Mutating a helical minibinder against a Parcubacteria CARD domain-containing protein

The target, a CARD domain-containing protein from the Parcubacteria group: MAKEISNNEILTAIKENQKAIKENSNTIKESQNAIAENQKEIKEMRADSQEILEAINAFSGETDKRFAKLENKVNSLPDKNYLDEKLSDLRGDLVVLTRKEDTKVKKLVKIMKKRKLLNDNEVKEIMSMEPFPQLSL

The starting binder: GKKKKEKDKKKLVKKLKQYVKDSKENTKYAMQIFDTIQEIQKADDNDDDDDDILELLEKLVEHAEKFIKFYKEYVEPTWEPLWKQFIKVIKDD

Folding the sequences together gives this model.
Amino acid sequence: MAKEISNNEILTAIKENQKAIKENSNTIKESQNAIAENQKEIKEMRADSQEILEAINAFSGETDKRFAKLENKVNSLPDKNYLDEKLSDLRGDLVVLTRKEDTKVKKLVKIMKKRKLLNDNEVKEIMSMEPFPQLSL
Amino acid sequence: GKKKKEKDKKKLVKKLKQYVKDSKENTKYAMQIFDTIQEIQKADDNDDDDDDILELLEKLVEHAEKFIKFYKEYVEPTWEPLWKQFIKVIKDD
């Protein structure tokens, strides 16, 4: 004789399924929010990359101009303030450029860690390279 | 499949490590620029000979050119393949 399933066993199974469905729905919602956040960060990284390329080209052009001006001024060196100002401006532009690169790399590493594309050892290895050490003005 | 996803993830990590290595090398040229700026400012403060300051300015130009050249030849071209691989991996995830 086949064993009959009680109404209480059926009701319990239905409640367990309803709970699982709710938990899955919450997991999907959390995943959708994470995807939206990642899409925003990805868009910012595209903008950061374009901004860095533009900054490199501007730095190259400005460096050429500043060096030509500095060479002309060296032969008439009564103006220490001009030399100090232009060297400080060059240093500042380079610091800004390297900090933007550092930020871009750290954003990518952060996203990859969140998505478990990097383990803790890999994050340590990459960060130990210190490609952008703290730079002072 | 699963094997392909793991291969794509390993490829992504490899590209990231290469980009970071290239960025570190490029930062060495940035540090040389900073050091040379400091040398020039010290020499200028000490009223060193104009020929010595001009030599340091030429050294500064050389370091700046190496920084820009290395970035354009190694750092920038490594970014686009890394970005594309990253997008591929997160779309499959």

The site was a long, mostly hydrophobic surface running over the target's helices from I42 to I126 and out to a loop around P131. The binder lay along it as two helices joined by an acidic loop. All structures and outcomes here are unverified predictions from a structural model, not measurements. Each step was made on the running best, initially the starting binder.

With I to K at position 37, in the first helix, binding was likely to be far poorer. The isoleucine had rested against target L87, L90 and R91, and with lysine the complex could not be placed reliably. A positive charge among leucines and beside an arginine was probably too costly.

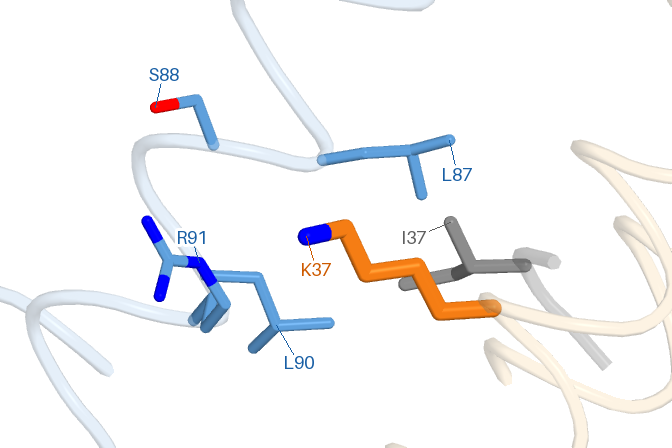
I to K at position 37 near target L87, L90 and R91, with the old side chain gray, the new one orange and target residues blue. Dashes in these pictures mark polar contacts in a single prediction; a bond that most other predictions lack is treated as absent in the text.

D to L at position 44, at the end of the first helix, was likely beneficial for binding, and it entered the running best. The aspartate had touched target K80 and L83, with a backbone hydrogen bond to K80. Leucine lacked that bond but kept both neighbours and reached target D84. It probably suited L83 better and removed a negative charge from beside D84.

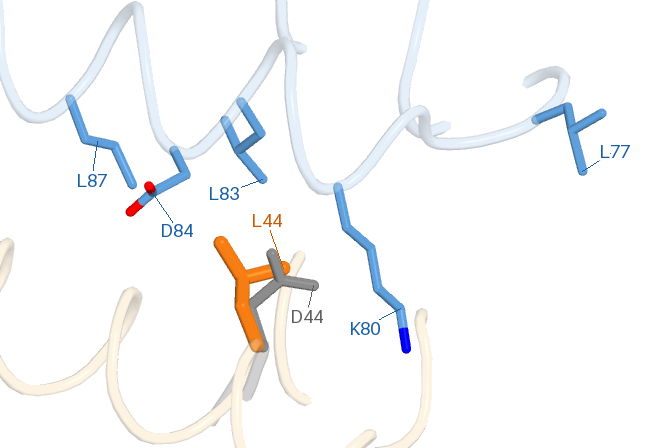
D to L at position 44, with target K80, L83 and D84.

With F to N at position 67 and E to D at position 80, both in the second helix, predicted affinity fell. The phenylalanine had lain against target F59 and L94, whereas asparagine found no lasting partner. Binder D80 gained a salt bridge to target R46. The lost aromatic packing may have outweighed it, though the mutations were not tested separately.

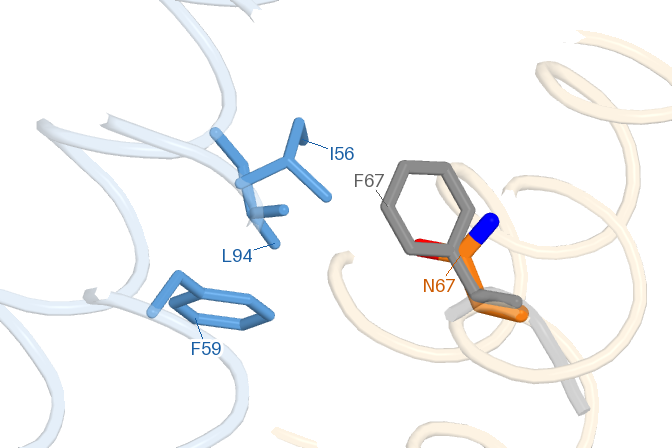
F to N at position 67, with target I56, F59 and L94.

When the binder took on K to L at position 9, near its N terminus, engagement was predicted to be impaired. Both side chains touched target L117, but only lysine hydrogen-bonded to the backbone of target K116. That polar link may have mattered more than extra hydrophobic surface.

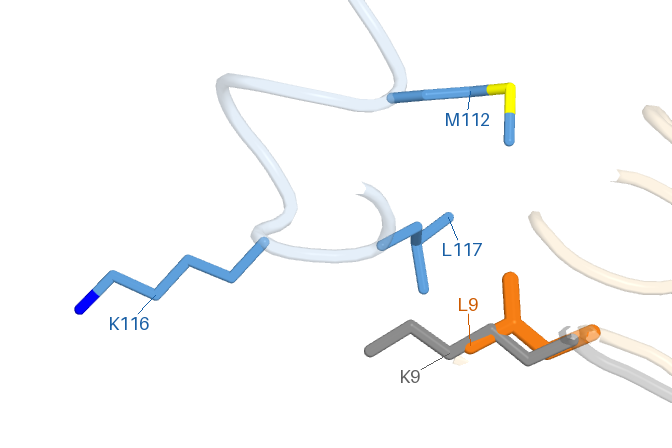
K to L at position 9, with target K116 and L117.

Given M to V at position 31 and L to W at position 60, the binder was expected to bind far worse. The shorter valine only grazed target L135, which methionine had covered. In the second helix, tryptophan traded leucine's contact with target F67 for R66 and L90. Lost reach, excess bulk or both could have been responsible.

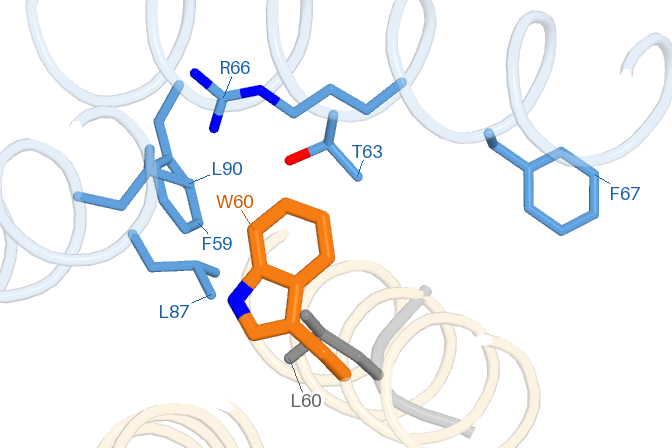
L to W at position 60, with target R66, F67 and L90.

With I to Y at position 40 and W to V at position 83, binding was likely to be poorer. Tyrosine kept target L87 and added L83. At the far end of the interface, valine scarcely reached target I42, M45 and R46, all of which tryptophan had covered. That lost coverage was a plausible cause, although the tyrosine could not be cleared.

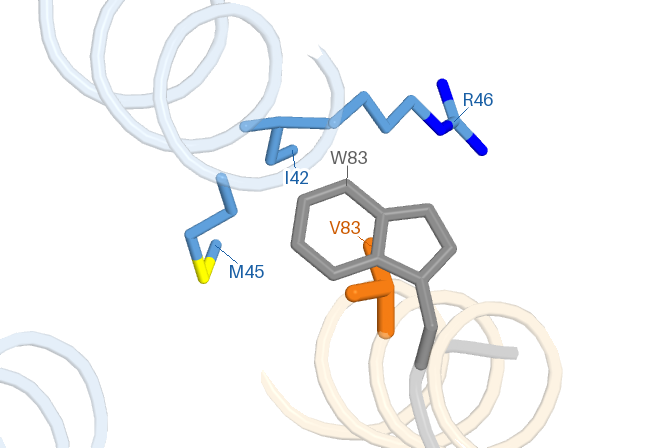
W to V at position 83, with target I42, M45 and R46.

V to L at position 20, together with L to M at position 54, was likely detrimental to binding. Binder L20 kept target I126 but left M129 and P131 for V105, L108 and V109, and contacts shifted along the start of the first helix. Binder M54 reached target L70, where leucine had only brushed V74. The larger residue at 20 may have unsettled a snug fit, but neither mutation was isolated.

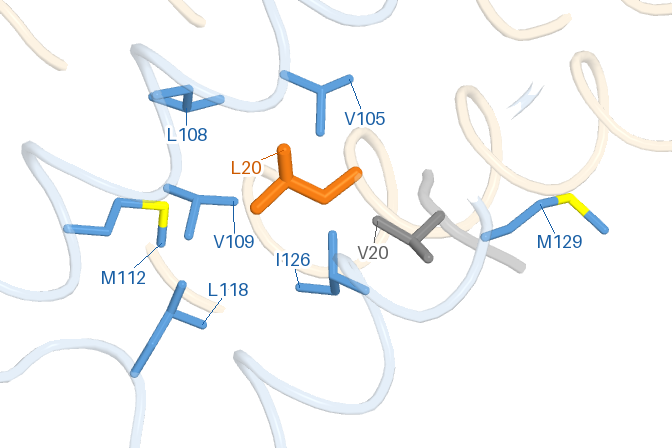
V to L at position 20, with target V105, L108, V109, I126 and M129.

With L to K at position 60, predicted affinity fell sharply. Leucine had sat against target F67, with L87 and L90 nearby, and the lysine variant gave no trustworthy binding arrangement. Taken with the earlier tryptophan pair, this suggested a spot suited to a medium-sized, uncharged side chain.

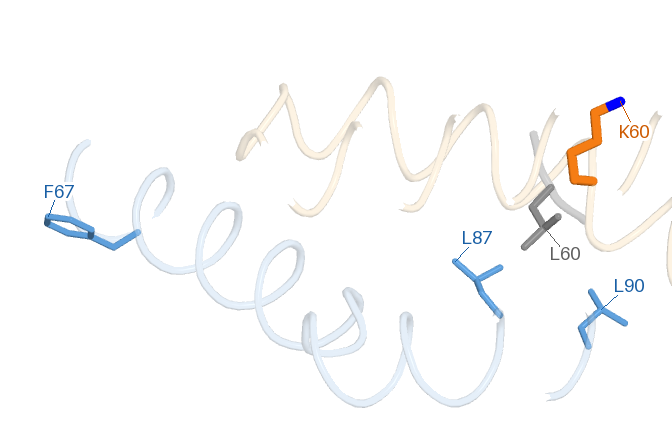
L to K at position 60, with target F67, L87 and L90.

When the binder took on I to D at position 90, near its C terminus, modelled engagement was impaired. Isoleucine had touched target I42 and R115. Aspartate formed a salt bridge to R115 but lost I42, and binder D93 lost its own bridge to R115. The apparent result was a relocated salt bridge at the price of hydrophobic contact.

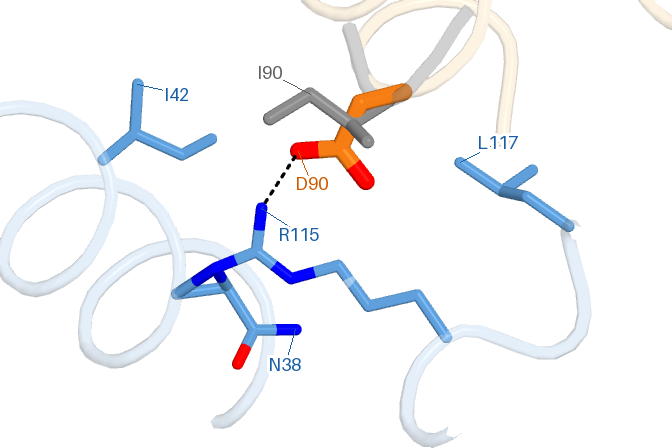
I to D at position 90, with target I42 and R115.

Given K to H at position 9, the binder was expected to bind about as well as before, so lysine stayed. Histidine still touched target L117 and hydrogen-bonded to its backbone instead of that of K116. Set beside the leucine result, this suggested that a hydrogen bond to the backbone here counted for more than a full positive charge.

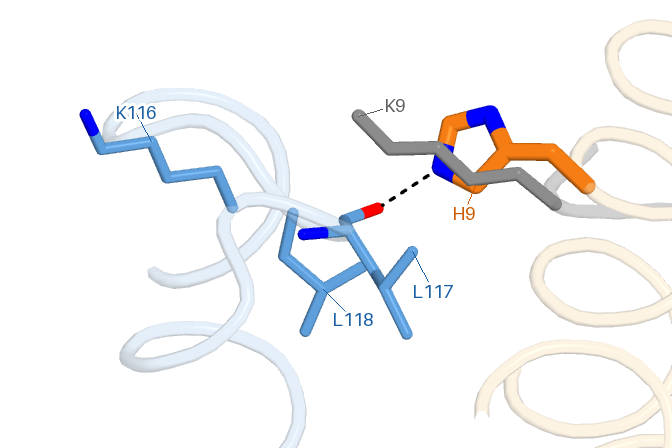
K to H at position 9, with target K116 and L117.

With L to F at position 57, in the second helix, binding was likely to be poorer. Leucine had only skimmed target L83, while phenylalanine settled against target L70. The salt bridge to target K80 also passed from binder D47 to D45. These contacts did not clearly explain the decline.

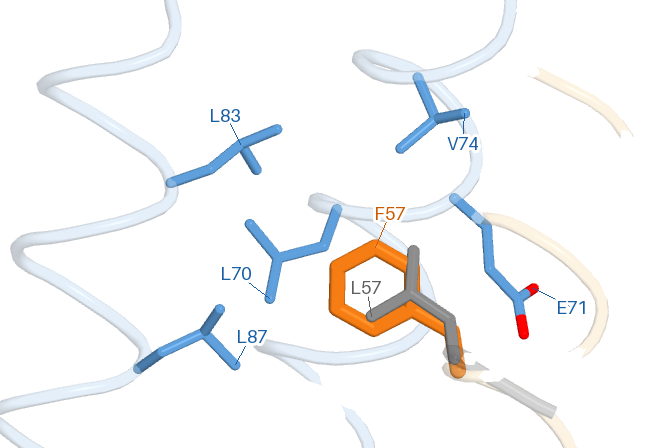
L to F at position 57, with target L70 and L83.

A to T at position 30, combined with E to F at position 76, was likely beneficial for binding, and both joined L44 in the running best. Threonine made only faint contact with target L94 and T98, where alanine had rested on L94. Phenylalanine kept glutamate's contact with target L53 and added S49. A ring probably suited that leucine better than a carboxylate did, but the gain could be credited only to the pair.

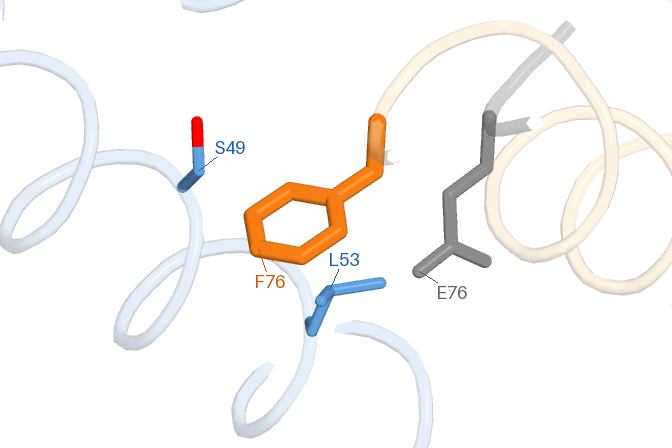
E to F at position 76, with target S49 and L53.

With W to V at position 79, in the second helix, predicted affinity dropped steeply. Tryptophan had spanned target I42, M45 and K104, linking separate stretches of helix. Valine ended up by target I56 in a shifted pose, which suggested that the large ring had helped hold the binder in register.

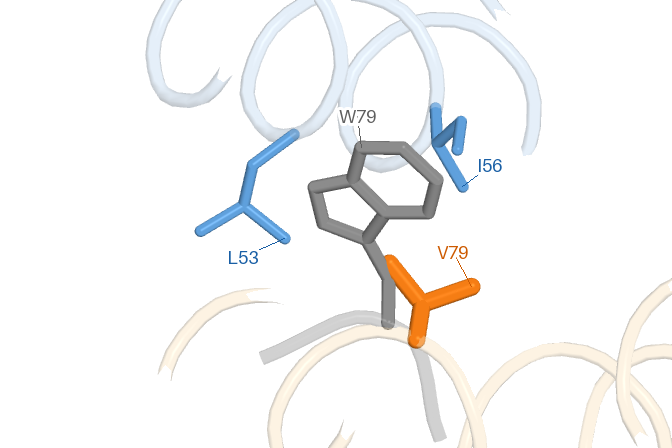
W to V at position 79, with the old binder laid onto the new pose, beside target L53 and I56.

When the binder took on Y to H at position 19 and T to N at position 27, both in the first helix, engagement was likely impaired. Tyrosine had hydrogen-bonded to target E101 and leaned on V105, and the shorter histidine hardly reached either. Asparagine kept threonine's hydrogen bond to the backbone of target P131, while its packing moved from P131 and P133 to F132 and P133. Either mutation could have contributed.

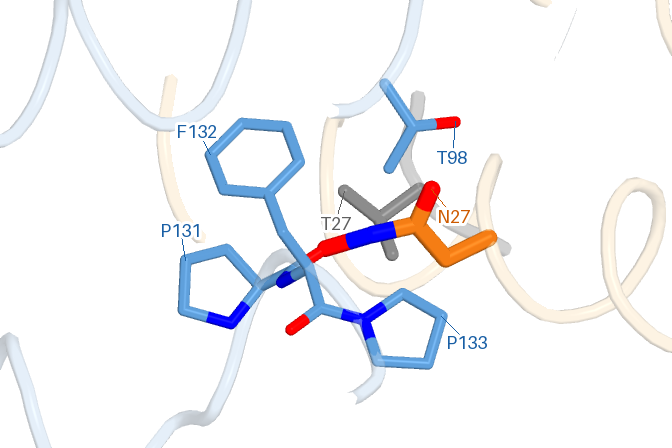
T to N at position 27, with target P131, F132 and P133.

Given T to N at position 27 and I to M at position 90, the binder was predicted to bind worse. Asparagine reproduced threonine's contacts, although binder K24 lost its hydrogen bond to the backbone of target M129. Methionine kept target R115 but lost I35, which isoleucine touched in the running best. As with aspartate, position 90 had given up a hydrophobic partner, but the asparagine, present in both this pair and the previous one, remained a suspect too.

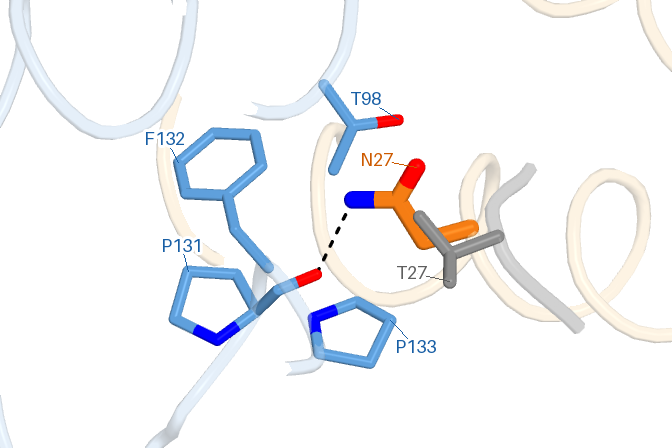
T to N at position 27, with target P131 and P133.

With W to M at position 83, binding was likely to be comparable, and tryptophan was retained. It had been touching target I42, whereas methionine lay against M45 and R46. Since the short valine had hardly reached this patch, length seemed more important here than an aromatic ring.

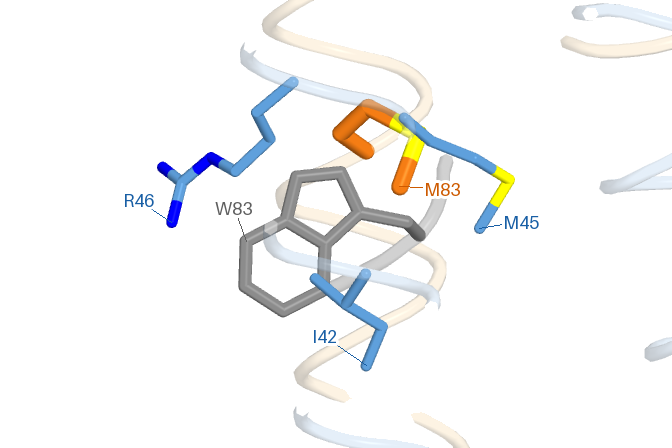
W to M at position 83, with target I42, M45 and R46.

V to K at position 61, together with K to L at position 72, was likely neutral for binding and was not carried forward. Both original residues, in the second helix, had made only marginal contact. Binder K61 gained a salt bridge to target D64 and touched F67, while binder L72 met target I56. Losses elsewhere, including contacts with target L77, L87 and I126, may have cancelled these gains.

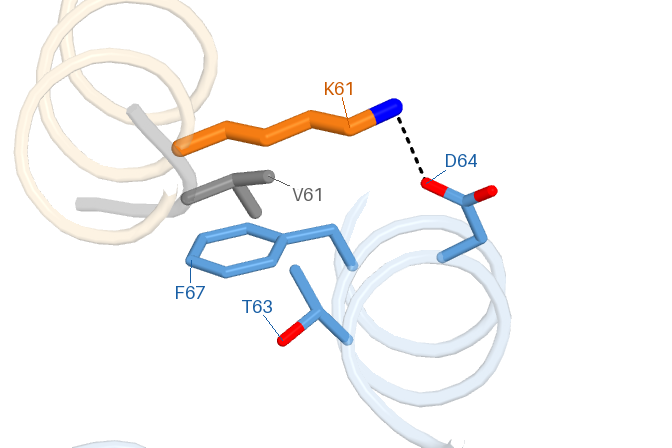
V to K at position 61, with target T63, D64 and F67.

With L to I at position 16 and L to F at position 54, predicted affinity fell a long way. Binder L16 had nestled among target M112, L118 and I126, and isoleucine kept only I126 while picking up L108. Phenylalanine held on to target L77 but lost L70. Both changes were hydrophobic, so shape was the likely problem, at one position or both.

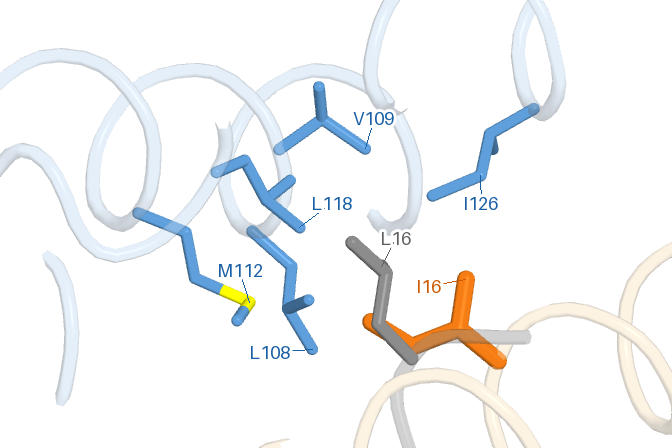
L to I at position 16, with target L108, M112, L118 and I126.

The best design overall carried A to T at position 30, D to L at position 44 and E to F at position 76. It was predicted to bind far better than the starting binder, with a confidently modelled interface.

Its sequence: GKKKKEKDKKKLVKKLKQYVKDSKENTKYTMQIFDTIQEIQKALDNDDDDDDILELLEKLVEHAEKFIKFYKEYVFPTWEPLWKQFIKVIKDD

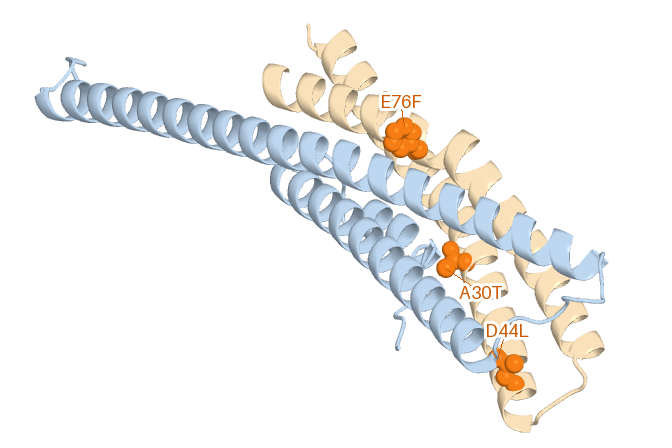
The final complex, with the target pale blue, the binder pale orange and side chains that differ from the start as orange spheres.

For this target, the predictions favored well-fitted hydrophobic side chains along both binder helices. The clearest cases were isoleucine at 37 against target L87 and L90, leucine at 60 near target F67, tryptophan at 79 between target M45 and K104, and leucine at 44 beside target L83. Position 90 preferred isoleucine to an acid, and 83 accepted either tryptophan or methionine. Paired steps gave weaker support for binder L16, Y19, V20, F67 and F76. At position 9, the predictions favored a side chain able to hydrogen-bond to the target backbone. They argued against lysine at 37 or 60, a small residue at 79, extra bulk at 57, and giving up hydrophobic contact to gain a salt bridge.